Engineer: The target is bacterial ribosome hibernation promoting factor: MHLEVTGRNIDVTPRVEKRIRKLMSKLNKLLDDSASAHVILSTEKHRHRTEIIITWRDYQFTGIAETADLESSVSQAIEKIHRQTLKQKEKFTARRRSGRKAVSAESALAETEREVDEPRIIRTPRSAIKPLTPEEAALHLAETGEHFLVFHDAERDRVAVIYKRKDGHYGLIEP

The starting binder is: MEELLEYLAQYNDEGAEEIYINAFRLYNIIEDDYEDDIISEEEFEEIVDEMYDQFFNFFELLQQ

Predicted structure:
Amino acid sequence: MHLEVTGRNIDVTPRVEKRIRKLMSKLNKLLDDSASAHVILSTEKHRHRTEIIITWRDYQFTGIAETADLESSVSQAIEKIHRQTLKQKEKFTARRRSGRKAVSAESALAETEREVDEPRIIRTPRSAIKPLTPEEAALHLAETGEHFLVFHDAERDRVAVIYKRKDGHYGLIEP
Amino acid sequence: MEELLEYLAQYNDEGAEEIYINAFRLYNIIEDDYEDDIISEEEFEEIVDEMYDQFFNFFELLQQ
């Protein structure tokens, strides 16, 4: 993959460029060496914007993110492209196509179709999932000894991940 | 891991998107640790297996 990084009103540091190159290498598994990527970094006061345009064969993928932190805007723009690239590959329903899930998939589709004509107050809660605070999630993670825990954050009402950092503290991932 | 993310990407609802973002970010953190020799290949594979279990199960509960 050919990569070009351009800064507008910002100096592109070697650290930032290395981070971008590392994240873009993960897209290389989905694309080939003929792909071209242009990364445009810009700053306006306290807003950092990352725009990524990938051209691959006849396809073009675009990811744009604007956040208060440059590295966050880079990561978010790449996340959007990674998702677009996966959708383009069409193949993924490998687990759905395994045959072990075929009956379940058909039943789910039938249920959905039978309930279409009512205005749905969509599934109010994920009631099977017990919300936790980040502190409660950390206690559960410590008890299980696993590397991370996916949970519903009761304080933010969003899906989050808590994991054990190498330095012994807990890291929290929030969308 | 690509298979999990491809599976999640088929769904466009907000809950599936949140799960997708969390899975992608965690994987990047773990992959960075593996590339920097902070965790072994065996530990990396264990964490990836845990990701398949936890994120897939969480997603299935979300779909109820």
């Amino acid at each position: 993959m050919h990569l070009e990084v351009t800064g507008r009103n910002i100096d592109v540091t070697p650290r930032v460029e290395k981070r971008i190159r590392k994240l873009m290498s993960k897209l290389n598994k989905l694309l080939d060496d003929s792909a071209s990527a242009h990364v445009i970094l810009s700053t306006e006061k306290h807003r950092h914007r990352t725009e990524i345009i990938i051209t691959w064969r006849d396809y073009q993928f675009t990811g744009i993110a604007e956040t208060a932190d440059l590295e966050s805007s880079v990561s978010q723009a790449i996340e959007k492209i990674h998702r677009q690239t996966l959708k383009q590959k069409e193949k993924f329903t490998a687990r759905r196509r395994s045959g072990r899930k075929a009956v379940s998939a058909e039943s789910a589709l039938a249920e959905t179709e039978r309930e279409v004509d009512e205005p749905r107050i969509i599934r109010t809660p994920r009631s099977a999932i017990k919300p936790l605070t980040p502190e409660e999630a950390a206690l559960h993670l410590a008890e299980t000894g696993e590397h991370f825990l996916v949970f519903h954050d009761a304080e933010r009402d969003r899906v989050a991940v808590i994991y054990k950092r190498k330095d012994g503290h807990y890291g929290l991932i929030e969308p | 891991m690509e298979e999990l993310l491809e599976y999640l990407a088929q769904y466009n609802d907000e809950g599936a998107e949140e799960i997708y973002i969390n899975a992608f970010r965690l994987y990047n953190i773990i992959e960075d640790d593996y590339e920097d020799d902070i965790i072994s290949e065996e530990e990396f594979e264990e964490i990836v297996d845990e990701m398949y279990d936890q994120f897939f199960n969480f997603f299935e509960l979300l779909q109820q």

Analyst: Nothing here is measured; every structure and every change in binding is a computed prediction.

Engineer: In the first round, are the binder substitutions Glu31Leu and Asp36Ser predicted to strengthen or weaken binding?

Analyst: Predicted to weaken it, so the starting design stays as the reference. Glu31, in binder helix 2, forms salt bridges with the target's Lys26 and Lys29, which uncharged leucine cannot replace. Position 36 makes no lasting contact either way. The binder also shifts, losing its Glu17 salt bridge to target Arg83. Removing the charge at 31 is the likelier cause.

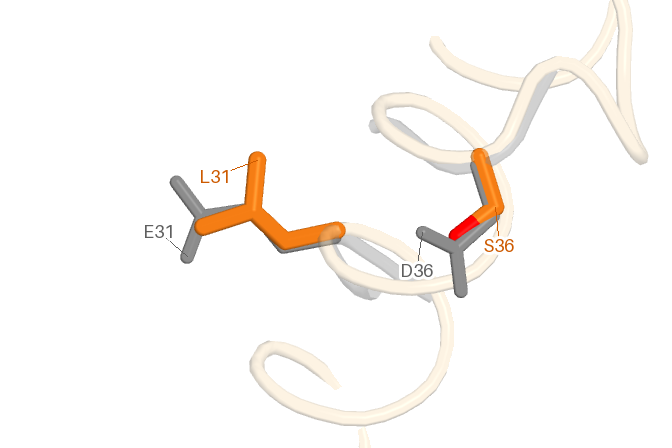
Glu31Leu and Asp36Ser, with the old binder laid onto the new pose, old side chains gray and new ones orange; target residues, blue in close-ups, are too distant to appear. These views use one predicted model apiece and draw its polar contacts as dashes; the text counts only contacts that most of the models share.

Engineer: Do Glu18Gln and Ile21Ser undermine what the reference does well?

Analyst: No, they are predicted to build on it, and this becomes the reference. Both sit in helix 2. Gln18 gives up the salt bridge to target Arg158 but keeps its hydrogen bond to the Val159 backbone. Ser21 lies against target Pro175, as isoleucine does, and adds a hydrogen bond to Glu79. A small hydroxyl may suit that acidic neighbor, though the pair shares the credit.

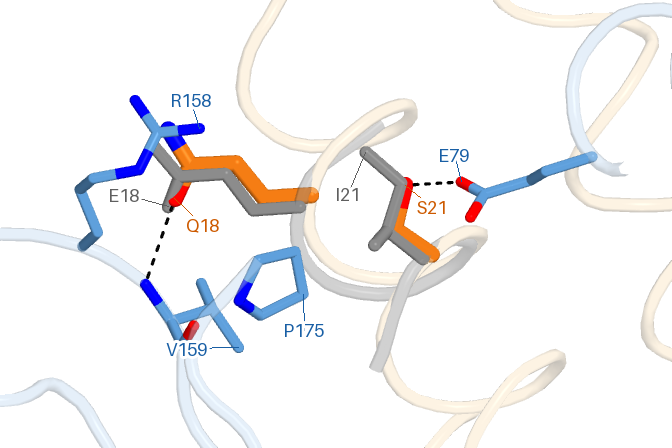
Glu18Gln and Ile21Ser with target Glu79, Arg158, Val159 and Pro175.

Engineer: Are Glu6Ala and Glu43Ser likely to be harmful?

Analyst: Yes, likely very harmful, and neither is kept. Glu6 in helix 1 only grazes the target around Leu86 and Lys89, while Glu43 in helix 3 pairs with target Lys166. The variant cannot be placed reliably on the target. Losing acids near lysines may matter, but such modest contacts hardly explain so large a drop.

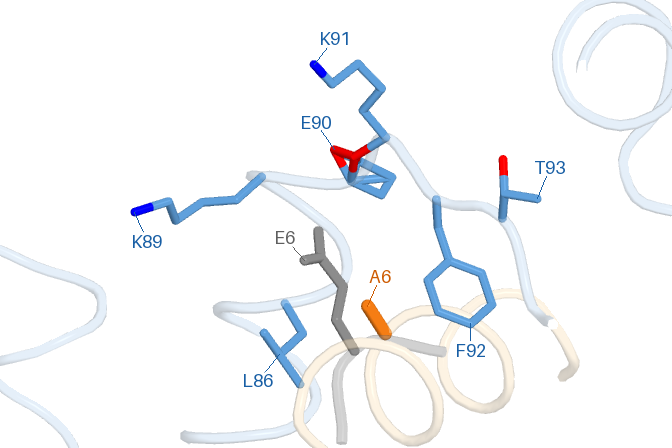
Glu6Ala with target residues including Leu86, Lys89 and Glu90.

Engineer: How would you categorize Phe56Ile with Gln63Asn: affinity-enhancing, reducing or neutral?

Analyst: Affinity-neutral in the prediction, so the reference stands. Neither helix 3 position holds a steady target contact before or after. A few contacts appear elsewhere, including a salt bridge from binder Glu6 to target Lys89, without a net benefit.

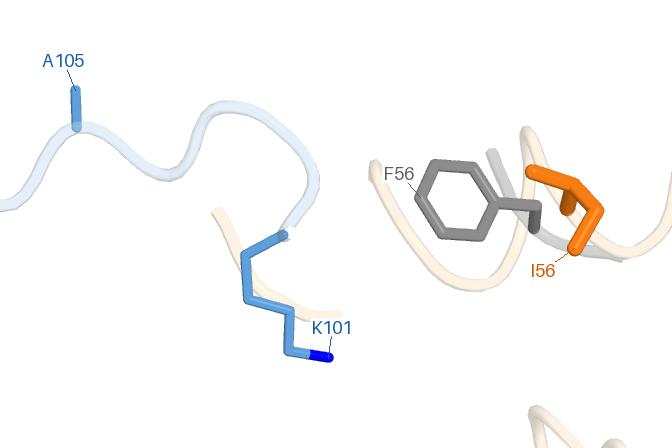
Phe56Ile with target Lys101 and Ala105.

Engineer: A colleague thinks the variant with Glu3Ser and Gln64Arg binds more poorly than the reference. Is that true?

Analyst: No, predicted binding is comparable, and the reference is unchanged. Near the binder's two ends, Glu3 rests against target Arg95 and Gln64 against Pro125. Both replacements lose these contacts, which suggests that the tips contribute little.

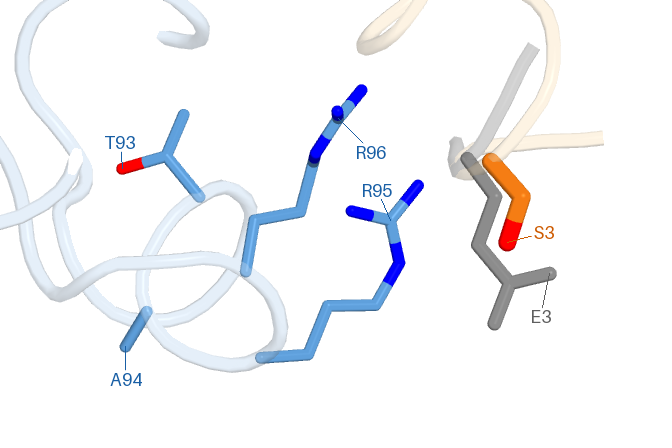
Glu3Ser with target Thr93, Ala94, Arg95 and Arg96.

Engineer: Is Tyr11Lys with Ile29Asn an improvement?

Analyst: No, it is predicted to be on par, and is not carried forward. Binder loop residue 11 hydrogen-bonds to target Arg83 through its backbone, which lysine does equally well. In helix 2, Ile29 packs against target Tyr163 and Ile173, whereas polar asparagine only brushes them. That looser fit appears tolerable, at least in this pairing.

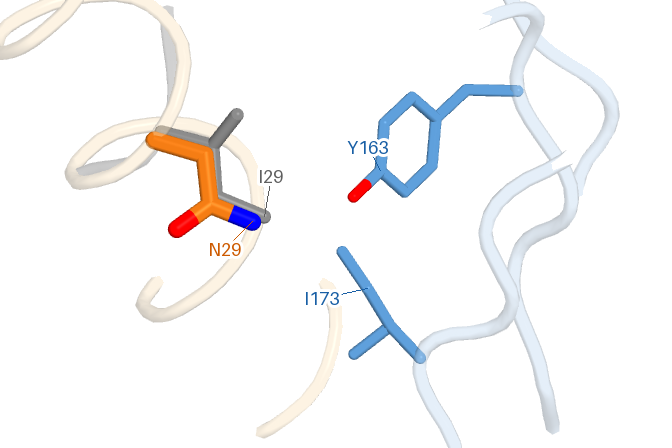
Ile29Asn with target Tyr163 and Ile173.

Engineer: Should Leu5Phe and Phe56Met strengthen or weaken binding?

Analyst: They are predicted to strengthen it, and both enter the reference. In helix 1, Leu5 scarcely reaches target His82 and Leu86, while the larger phenylalanine ring settles against both. Position 56 still has no steady contact, so better filling at position 5 is the more plausible source. Elsewhere, binder Arg25 loses its salt bridge to target Glu79.

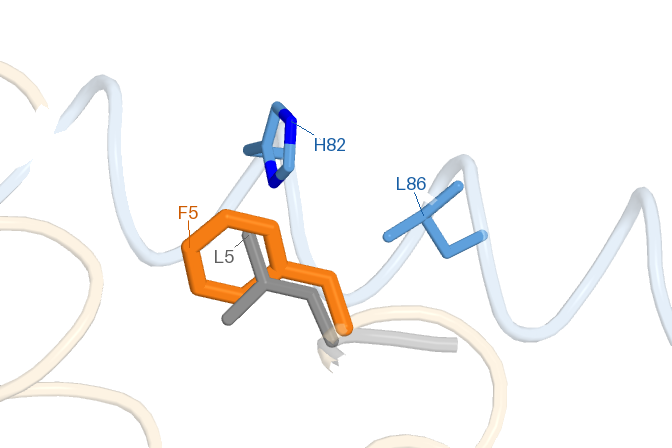
Leu5Phe with target His82 and Leu86.

Engineer: Do Tyr20Ile and Leu61Met undermine the reference?

Analyst: Yes, severely in the prediction, and both are dropped. Tyr20 in helix 2 lies against target Glu79, Arg83 and Leu86, and hydrogen-bonds to His82 and the Arg83 backbone. Isoleucine, lacking both ring and hydroxyl, merely grazes Glu79, and the binder shifts. Met61 in helix 3 keeps leucine's contact with target Ile129 and adds Arg126, so losing the tyrosine probably does the damage.

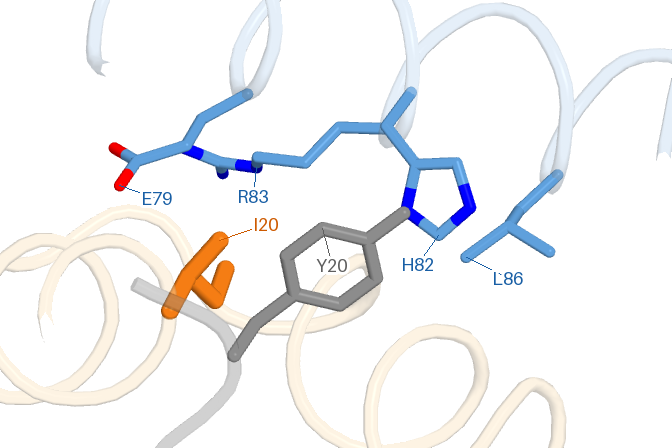
Tyr20Ile with target Glu79, His82, Arg83 and Leu86.

Engineer: Is Asp33Tyr likely to hurt binding?

Analyst: Yes, it is likely to hurt badly, so Asp33 stays. This helix 2 aspartate makes only glancing contact with target Lys166, yet with tyrosine no dependable binding arrangement emerges. A small acid may suit this basic spot better than a bulky ring, but the contacts alone do not account for the loss.

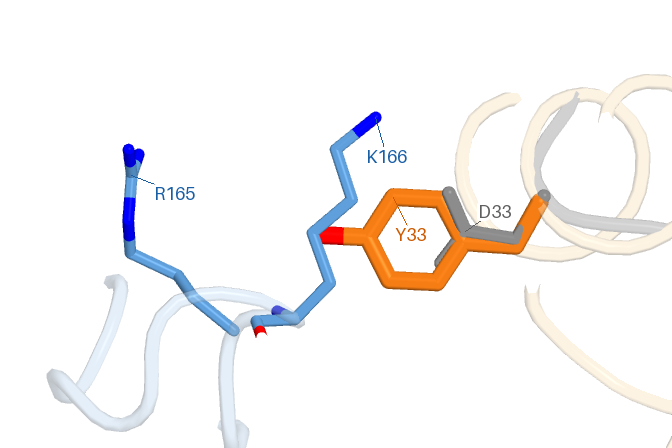
Asp33Tyr, laid onto the earlier design's pose, with target Arg165 and Lys166.

Engineer: Which category does Arg25Glu fall into?

Analyst: Predicted affinity-enhancing, and it joins the reference. Arg25 in helix 2, already without its salt bridge, just leans on target Ile173, and glutamate does the same. Binder Glu43 and Glu50 gain contact with target His147. The benefit belongs to this lone substitution, although its own contacts leave the reason unclear.

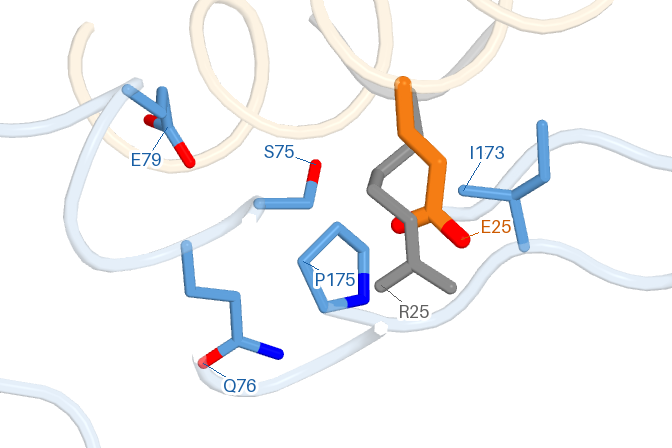
Arg25Glu with target residues including Glu79, Ile173 and Pro175.

Engineer: My colleague expects Tyr27Glu with Glu50Lys to bind more poorly. Do you agree?

Analyst: No, it is predicted to bind more strongly, and becomes the reference. Tyr27 in helix 2 has no steady partner, whereas glutamate forms a salt bridge with target Lys26. In helix 3, Glu50 sits near the like charge of target Glu146; lysine turns that into a salt bridge and still packs against Phe148. Binder Gln54 loses some hydrogen bonding, but the better charge matching seems to outweigh it. Either substitution, or both, could be responsible.

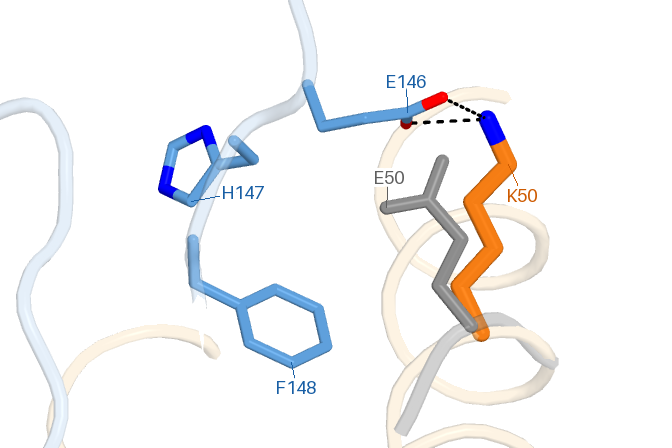
Glu50Lys with target Glu146, His147 and Phe148.

Engineer: Do Ile38Gly and Leu61Arg improve on that?

Analyst: No, they come out level in the prediction, and the reference holds. Glycine in the binder loop gives up most of isoleucine's contact with target Lys166. Arg61 preserves the packing on target Ile129 and adds a hydrogen bond to the Ala128 backbone. The effects may cancel, or both may be small.

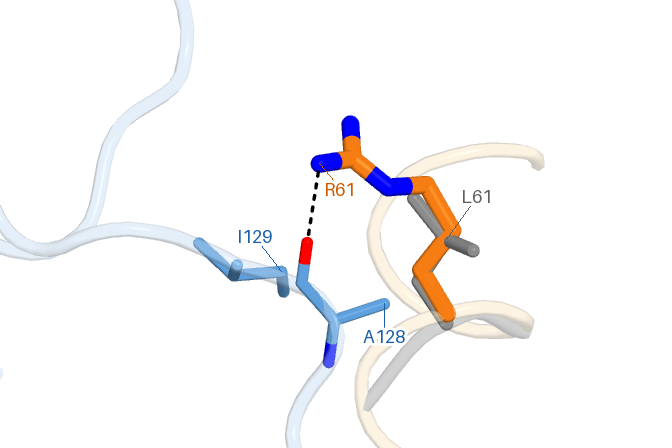
Leu61Arg with target Ala128 and Ile129.

Engineer: Which way are Leu8Met and Ile30Lys predicted to move binding?

Analyst: Toward much weaker binding, so neither is adopted. Leu8 in helix 1 hardly touches target Arg83, and Ile30 in helix 2 rests on target His147. The variant has no trustworthy placement on the target. These hydrophobic residues may also support the binder's own fold, but that is an inference.

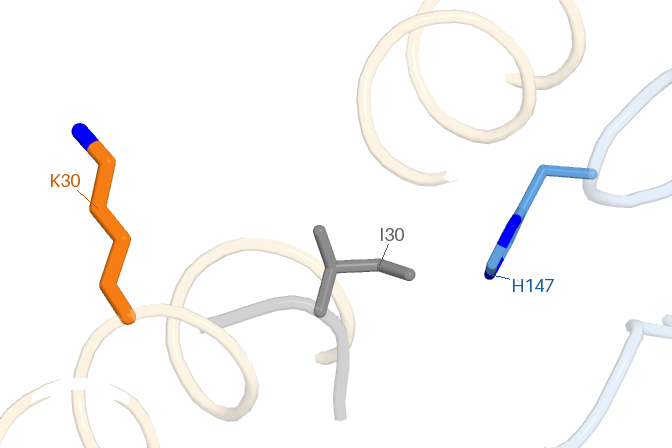
Ile30Lys, laid onto the earlier design's pose, with target His147.

Engineer: Would Leu8Ser and Leu26Val undermine the reference?

Analyst: Yes, they are predicted to undermine it heavily, and are set aside. Leu26 in helix 2 fills a hydrophobic patch of target Phe148, Val161, Tyr163 and Ile173. Valine is shorter and less comfortable in a helix, and again no convincing complex forms. However, both variants that replace Leu8 fare badly, so position 26 cannot take all the blame.

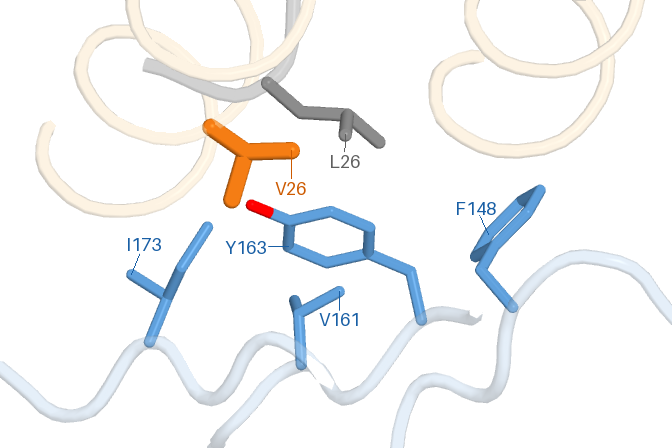
Leu26Val with target Phe148, Val161, Tyr163 and Ile173.

Engineer: Are Glu17Trp and Asp32Trp likely to do harm?

Analyst: Yes, likely harmful, and the reference keeps both helix 2 acids. Glu17 forms a salt bridge with target Arg83, and Asp32 with target Arg19 and Lys22. The tryptophans lie against the same residues but cannot pair with their charges, and binder Tyr11 loses its backbone bond to Arg83. Bulk seems a poor exchange for charge here.

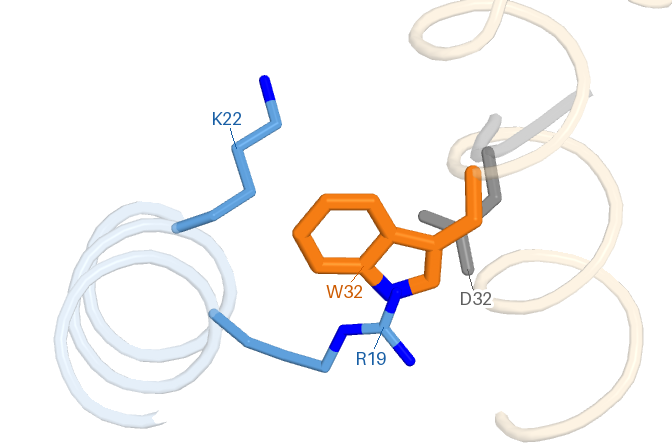
Asp32Trp with target Arg19 and Lys22.

Engineer: How would you classify Tyr11Trp with Phe24Leu?

Analyst: Strongly affinity-reducing in the prediction, so the reference remains. Trp11 keeps the backbone bond to target Arg83. Phe24 in helix 2 spans target Lys26, Ile78, Glu79 and His82, but leucine reaches only Glu79 and His82, and binder Asn28 loses its hydrogen bond to target Ser75. Since position 11 tolerates lysine, the missing ring at 24 is the stronger suspect, though tryptophan's bulk could contribute.

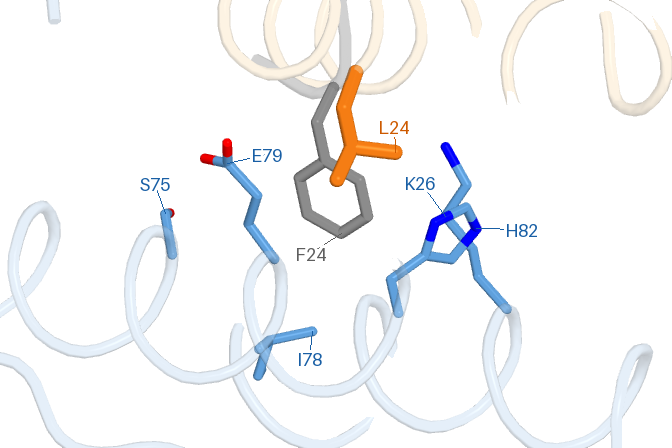
Phe24Leu with target Lys26, Ser75, Ile78, Glu79 and His82.

Engineer: Which design is best overall?

Analyst: The one carrying Leu5Phe, Glu18Gln, Ile21Ser, Arg25Glu, Tyr27Glu, Glu50Lys and Phe56Met. It is predicted to bind far better than the start, with a confidently modelled interface: MEELFEYLAQYNDEGAEQIYSNAFELENIIEDDYEDDIISEEEFEEIVDKMYDQFMNFFELLQQ

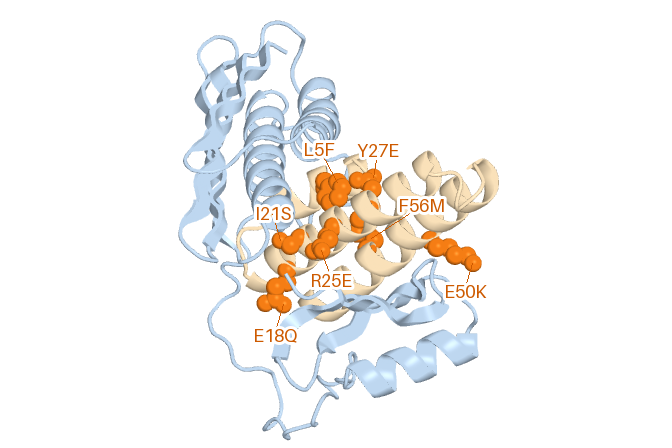
The final complex, with the target pale blue, the binder pale orange and side chains that differ from the start as orange spheres.

Engineer: What does this target want from a binder?

Analyst: The predictions favor aromatic side chains at binder positions 5, 20 and 24, against the target helix bearing His82, with Tyr20 also supplying hydrogen bonds. The target's strands take hydrophobic residues: Leu26 on the patch around Val161, with Phe55 and Phe58, never varied here, near Val150. Polar Gln18 and Asn22 bond to the target's Val159 backbone, and Ser21 to its Glu79.

Around that core, the predictions favor complementary charge: binder acids at 17, 27, 31 and 32 facing target Arg83, Lys26, Lys22 and Arg19, and lysine at 50 facing target Glu146. Glutamate is also preferred to arginine at 25, while the binder's tips and position 56 appear permissive.

They disfavor trading those acids for hydrophobic bulk, shrinking Tyr20, Phe24 or Leu26, and placing tyrosine at 33. Most of this rests on paired substitutions, so individual blame is tentative. Binder Glu6, Leu8, Ile30 and Glu43 also deserve caution: their contacts look minor, yet the variants that replace them lose any reliable predicted fit.